# Substitutions in an antibody Fv modelled against an Acidithiobacillus DUF5397 family protein

Target, the DUF5397 family protein: MPPLLENVLYNHEIRRVPMQPHIAGFPHPELIGTFRQFGPFGIPYQILKEGHDTVKGWTVEIEVPQTGERLEYPLKDALDDPEAR

Starting Fv, numbered sequentially along each chain: VH: DVQLQESGPSLVKPSQTLSLTCSVTGDSITDDIWSWIRKFPGNRLEYMGYVDSDGNTYYNPSLKSRISITRDTSKNQYYLDLNSVTTEDTATYYCANLRDGYWGQGTLVTVSA VL: DIVLTQSPATLSVTPGNSVSLSCRASQSVLSNLHWYQQKSHESPRLLIKYASTLQSGIPSRFSGSGSGTDFTLSINSVETEDFGMYFCQQVLGKPLTFGGGTKLEIK

In silico complex, binder last:
């Protein structure tokens, strides 16, 4: 369900079809492979790859090396998190 | 190797400012994050805030209007100021480096008329 | 704030026996939980980092387990020097918070 899409019948591509969101490149590829930690005191994690562009923003897939656990994590939180020491 | 030592008055009157110094040896306070924690009578611990390697601070929202944490990198010291104290601020105050688990010995501050 | 609830409040044990102390978080902290020991008139001593990593210099009879909301500190064959207070601390959410403590005492 693209934003402002229903104009497709009256306006093919010109006016209402695509929005900037359909150009969905992951905005921070430089983060892939880097290590951060959950906040200033949290356990280190590695950003493995891009996740998904959701209604709450982009995600990344991360791994906590100590536990091997993988999870999707909000990109905005990863950007606020410090680099791992 | 790393040692932290709190210093300051042990008695403060209500409405005054509680001021403490943490002296750090064995590491530079320009590295890592340096915290203040207090323990109330009855063993309840409260995280108060920190100063980080860039000199930026974080304060517990419960204390935000009253707390200030500063540092003097030339003396390798950081400081706690807590304004407008009441008897409820009576506690043992610790400075700490939480990442490595180094704590000062603690200093009891009593707030009493 | 993330509330940490420790149980039991007091645990009586004969030296040589093993014990487990519980810490439960009001929301997931993943593995961002530490354990401390504090004896009378001393500062806290870090035992376990990130739920399960034994801090350097801590005897191997101490161990930690758990993730998410439920955490356990275990002491295998309690020694007389182990009596005192034990606190958990979460380091994911701001403000950082501590549990109310478990007193380990001689039976």

All structures were computed, and every statement about binding is a prediction drawn from a modelled interface, not a measurement.

## Step 1: VH L98F and VL Y50L

This pair was predicted to weaken binding greatly, and the starting design remained the baseline. VH Leu98 in CDR-H3 had packed against target Phe41. VL Tyr50 in CDR-L2 had lain against target Gly42 and Ile43 and hydrogen-bonded to the Phe41 and Gly42 backbone, which a leucine side chain cannot do. The variant could not be placed reliably, so its contacts were unknown.

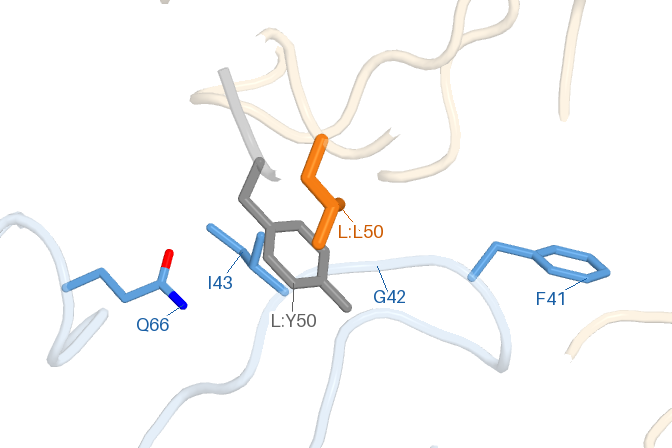
VL Y50L beside target Phe41, Gly42, Ile43 and Gln66, with the old side chain gray, the new one orange and target residues blue. Here and below, any dashes link polar atoms that lie close in one sampled model; the description keeps to bonds found in a majority of the models.

## Step 2: VL L96W

Predicted affinity was far lower with VL L96W, which was discarded. Leu96 in CDR-L3 had been one of the side chains surrounding target Phe41. No dependable binding mode emerged with tryptophan, suggesting that its large indole ring crowded the space Phe41 occupied.

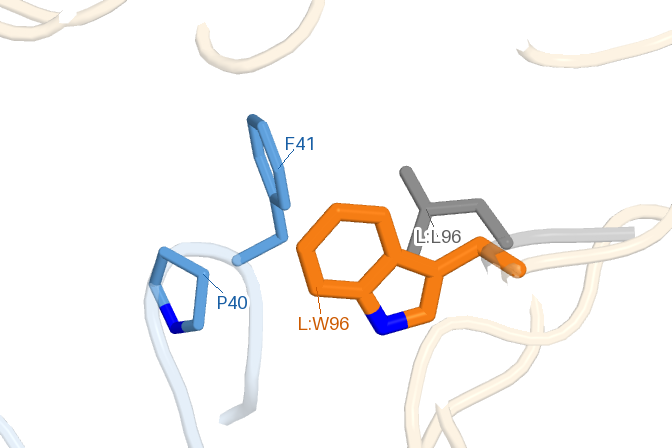
VL L96W, overlaid on the earlier pose, with target Pro40 and Phe41.

## Step 3: VH D32Q/Y50W and VL L92H/L96N

With these four substitutions, predicted binding was sharply reduced, and none was kept. VH Tyr50 in CDR-H2 had rested on target Pro40 and Phe41, VL Leu92 on target Phe38, and VL Leu96 on Phe41; VH Asp32 had no stable contact. Added bulk and polarity at these nonpolar sites may have been responsible, but the model gave no trustworthy arrangement to examine.

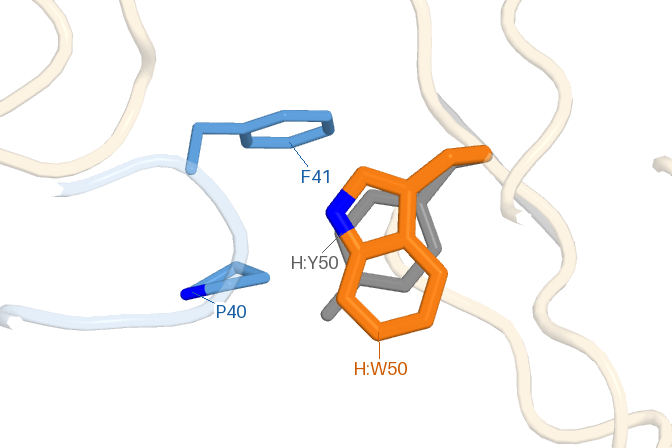
VH Y50W, superimposed on the earlier pose, with target Pro40 and Phe41.

## Step 4: VH D32G/L98F and VL S31W/Y50R

This combination gave a much lower predicted affinity and was dropped. It again altered VH Leu98 and VL Tyr50, and put a bulky ring where VL Ser31 in CDR-L1 had only grazed target Ile43 and Thr67. The complex was too uncertain to separate the effects.

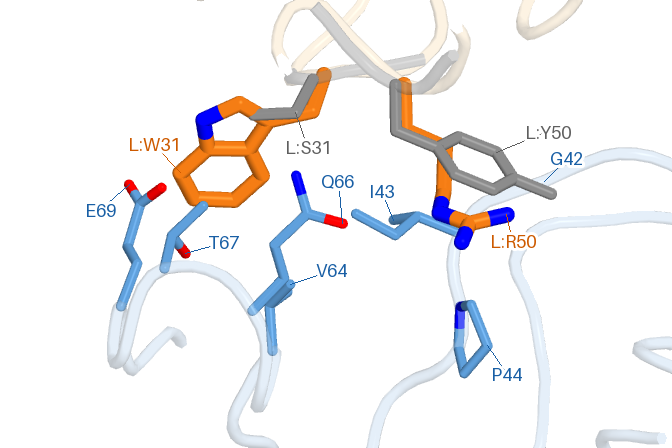
VL S31W/Y50R, overlaid on the earlier pose, near target Gly42, Ile43, Gln66, Thr67 and Glu69.

## Step 5: VL Y50L

Alone, VL Y50L was predicted to weaken binding, so tyrosine stayed. Leucine still packed on target Gly42 and Ile43, but the position lost its hydrogen bonds to Phe41, Gly42 and Gln66. The bond from VL Thr53 to target Gln66 and the contact of VL Lys94 with target Pro40 also disappeared. Nonpolar packing apparently could not replace a hydroxyl able to pair with exposed loop backbone. The milder loss than in step 1 suggested that VH L98F had added to the damage there.

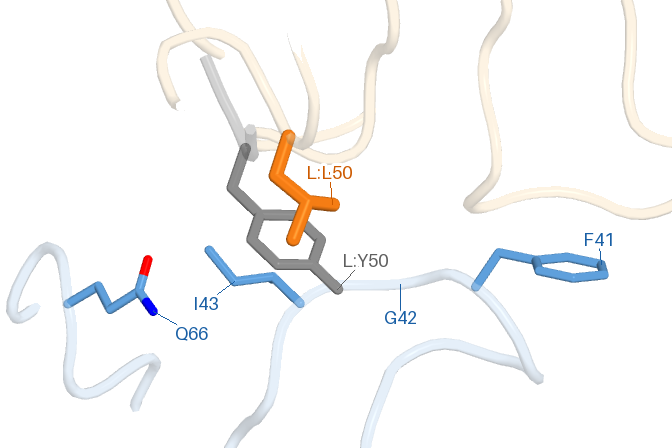
VL Y50L with target Phe41, Gly42, Ile43 and Gln66.

## Step 6: VL L30I

Predicted affinity was higher with VL L30I, and this variant became the baseline. In CDR-L1, isoleucine kept leucine's contact with target Phe38 and also reached Leu71 on a target strand. The gain came although VL Asn32 stopped packing on target Ile43, and VL Tyr50 and Ser52 lost hydrogen bonds to target Gln66. The β-branched shape may simply have fitted this hydrophobic patch better.

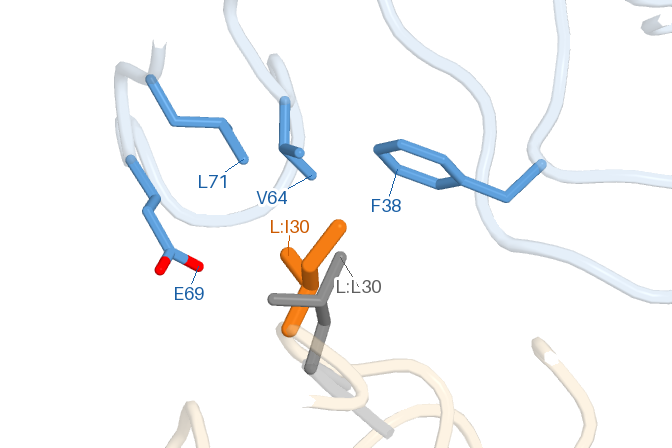
VL L30I with target Phe38, Val64, Glu69 and Leu71.

## Step 7: VH Y50H/L98F and VL S31A/Y50F

These substitutions were predicted to weaken binding severely and were not retained. VH His50 and Phe98 both contacted target Phe41, although His50 no longer reached Pro40. The VL changes each removed a hydroxyl: Ala31 lost the bond that serine now made to target Glu69, and Phe50 lost the bond to the Phe41 backbone. New bonds to target Gln66 and Glu69 evidently did not compensate.

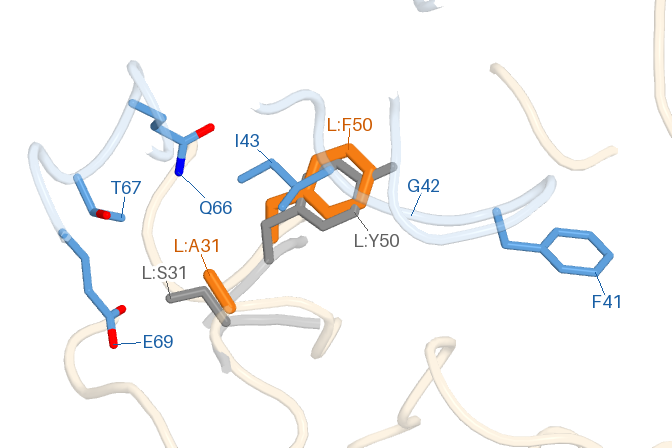
VL S31A/Y50F with target Phe41, Gly42, Ile43, Gln66, Thr67 and Glu69.

## Step 8: VH S53Y and VL L92F/K94E/L96P

Predicted binding was improved by this set, and all four substitutions entered the baseline. VH Tyr53 in CDR-H2 packed against target Arg85, where serine had made no lasting contact; aromatic rings pair well with arginine's flat, charged end. In CDR-L3, VL Phe92 kept the contact with target Phe38 and the compact Pro96 kept that with Phe41, while Glu94 only brushed Pro40. In the framework, VH Tyr47 joined the packing around target Phe41, and VL Ser67 bonded to target Glu69. No single substitution could be credited.

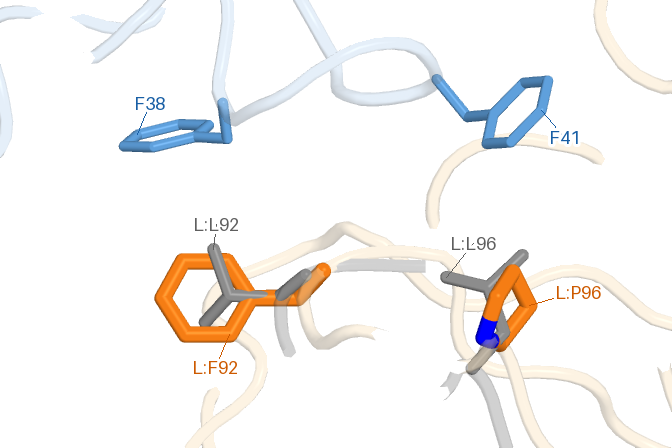
VL L92F/L96P with target Phe38 and Phe41.

## Step 9: VH S35R and VL I30L/S31R/N32L

Predicted affinity was far lower for this variant, which was set aside without a reliable model of its contacts. VH Ser35 had sat at the edge of target Phe41, a nonpolar site probably ill-suited to a long, charged arginine. The VL changes reversed step 6 and replaced Ser31 and Asn32, which had hydrogen-bonded to target Glu69 and the Ile43 backbone, respectively.

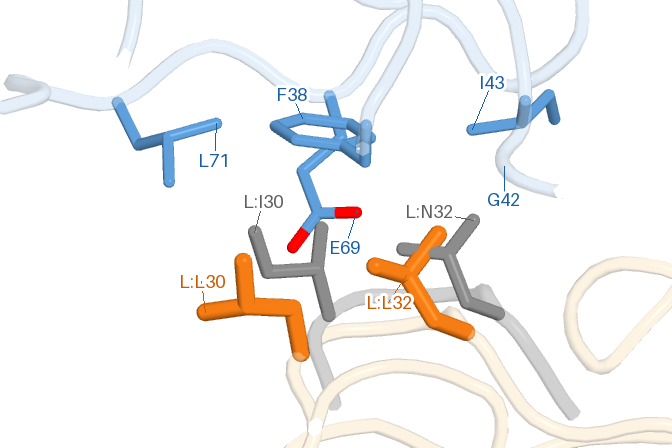
VL I30L/N32L, laid over the earlier pose, with target Phe38, Gly42, Ile43, Glu69 and Leu71.

## Step 10: VH Y50H/L98N and VL Y50F/S52T

Here predicted binding was reduced, and the baseline stood. VL Phe50 again packed on target Gly42 and Ile43 without bonding to the Phe41 backbone. VH His50 lost target Pro40, VH Asn98 set a polar amide against target Phe41, and VL Thr52 gained only a marginal contact with target Thr67. The missing VL hydroxyl and the buried amide were both plausible costs.

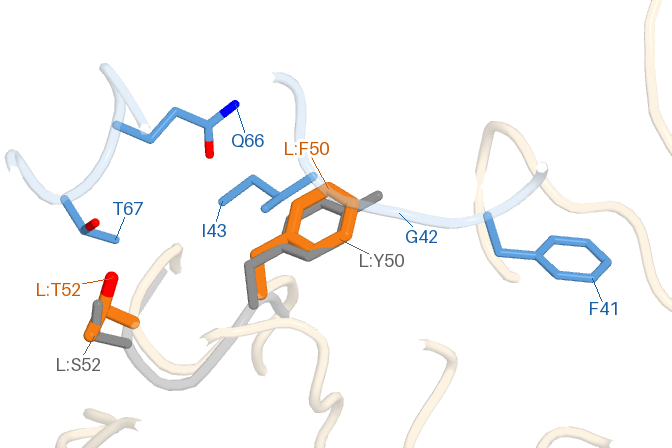
VL Y50F/S52T with target Phe41, Gly42, Ile43, Gln66 and Thr67.

## Step 11: VH D54E/L98I

VH D54E/L98I left predicted binding essentially unchanged and was not carried forward. Neither acidic residue at position 54 engaged the target consistently. Ile98 packed on target Phe41 as leucine had, consistent with a site that accepts aliphatic side chains of this size.

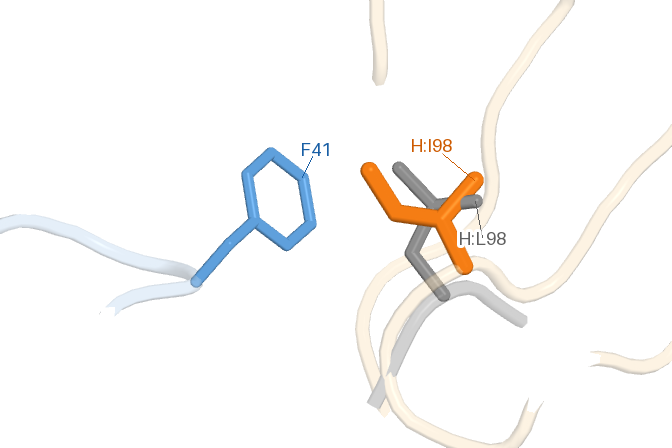
VH L98I with target Phe41.

## Step 12: VH R99N and VL P95L

Together these were predicted to strengthen binding, and both joined the baseline. VH Arg99 in CDR-H3 had been close to target Arg85; neutral asparagine removed that pairing of positive charges and lightly touched Pro40 and Phe41. VL position 95 had no steady contact before or after, but nearby VL Gly93 gained a main-chain hydrogen bond with the backbone of target Phe38. Relief of repulsion, a rearranged CDR-L3, or both could explain the gain.

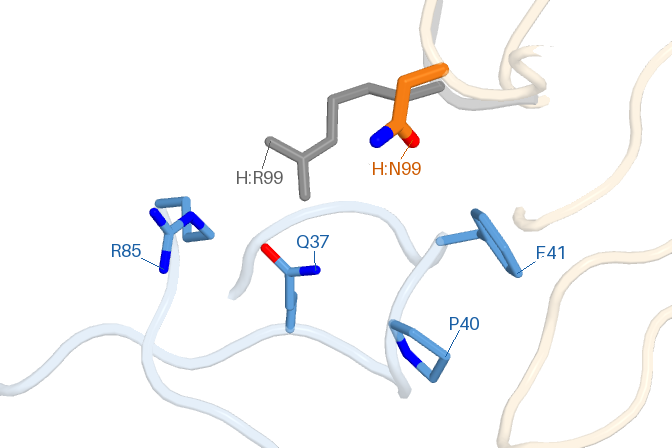
VH R99N with target Gln37, Pro40, Phe41 and Arg85.

## Step 13: VH L98N and VL I30L

Predicted affinity was lower with this pair, and neither was adopted. VH Asn98 still contacted target Phe41, and VL Leu30 contacted both target Phe38 and Leu71, so the contacts did not explain the loss. Reaching Leu71 was therefore not unique to isoleucine. A poorer fit at VL position 30 or greater polarity beside Phe41 may have contributed.

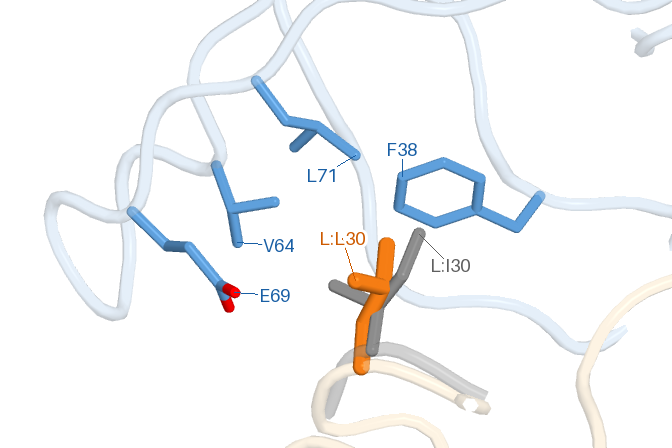
VL I30L with target Phe38, Val64, Glu69 and Leu71.

## Step 14: VH Y50N

With VH Y50N, predicted binding was about the same, and the baseline kept tyrosine. Asparagine gave up the packing on target Pro40 and scarcely reached Phe41. This ring thus seemed dispensable in this background, making VH Y50H a less likely cause of the losses in steps 7 and 10.

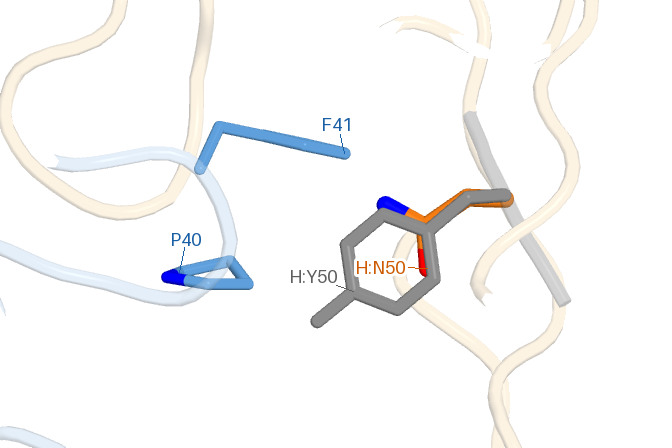
VH Y50N with target Pro40 and Phe41.

## Step 15: VH S35T and VL Y50L

Predicted binding was greatly reduced by this combination, so it was discarded. VH Thr35 packed on target Phe41, which serine had only grazed. VL Leu50 kept target Ile43 and gained a backbone bond to Gln66, but lost the Gly42 contact and the bond to Phe41. VL Ser31 and Ser67 also released target Glu69. The result agreed with step 5, although the threonine's share was unresolved.

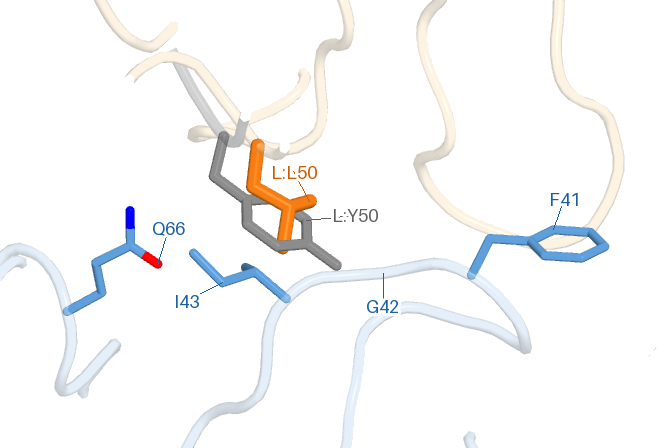
VL Y50L with target Phe41, Gly42, Ile43 and Gln66.

## Step 16: VH Y50F/Y53R/N99G and VL N32G

These substitutions gave a far lower predicted affinity and were not kept. VH Phe50 preserved the packing on target Pro40 and Phe41, while VH Gly99 had no steady contact. VH Tyr53 had by now been hydrogen-bonding to target Arg85, and arginine replaced that bond with a likely repulsion. VL Gly32 lost asparagine's contact with target Phe38 and its bond to the Ile43 backbone, and the VL serine bonds to target Glu69 vanished.

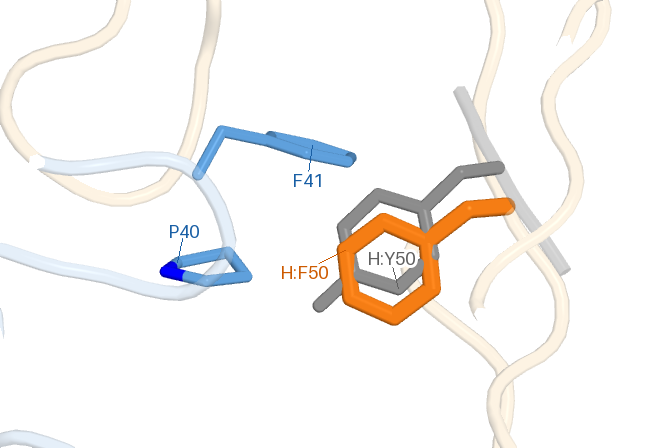
VH Y50F with target Pro40 and Phe41.

## Final design and target preferences

The best design was the step 12 baseline, carrying VH S53Y/R99N and VL L30I/L92F/K94E/P95L/L96P. Its predicted affinity was far higher than that of the starting Fv, and its interface was modelled with confidence.

Final sequence: VH: DVQLQESGPSLVKPSQTLSLTCSVTGDSITDDIWSWIRKFPGNRLEYMGYVDYDGNTYYNPSLKSRISITRDTSKNQYYLDLNSVTTEDTATYYCANLNDGYWGQGTLVTVSA VL: DIVLTQSPATLSVTPGNSVSLSCRASQSVISNLHWYQQKSHESPRLLIKYASTLQSGIPSRFSGSGSGTDFTLSINSVETEDFGMYFCQQVFGELPTFGGGTKLEIK

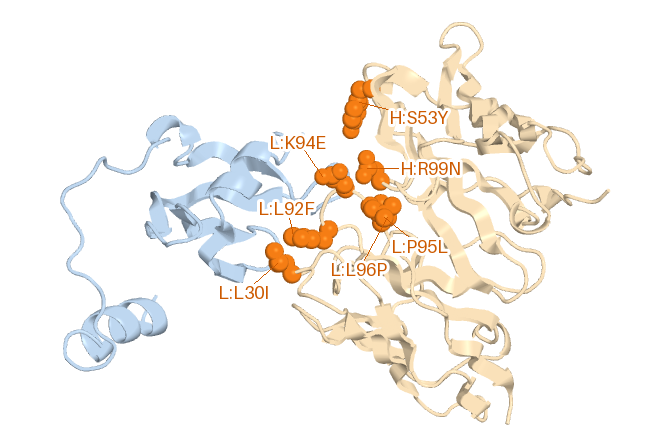
The final complex, with the target pale blue, the binder pale orange and side chains differing from the start as orange spheres.

The predictions favored a largely nonpolar pocket around target Phe41, formed by VH Ile33, Tyr47, Tyr50 and Leu98 and VL Val91 and Pro96. Leucine or isoleucine suited VH position 98, whereas VH position 50 tolerated a smaller residue. Target Phe38 was best served by hydrophobic VL Ile30, which also met Leu71, and by VL Phe92 within the set tested.

Around this core, the predictions favored hydrogen-bonding side chains: VL Tyr50 and Asn32 for the target loop backbone, VL Ser31 and Ser67 for target Glu69, and VL Thr53 for target Gln66. Near target Arg85, they favored an aromatic VH Tyr53 and a neutral VH position 99.

Single substitutions argued against tryptophan at VL position 96 and leucine at VL position 50. Less directly, combined substitutions argued against phenylalanine or asparagine at VH position 98, removal of the polar side chains in CDR-L1, and positive charge beside target Arg85.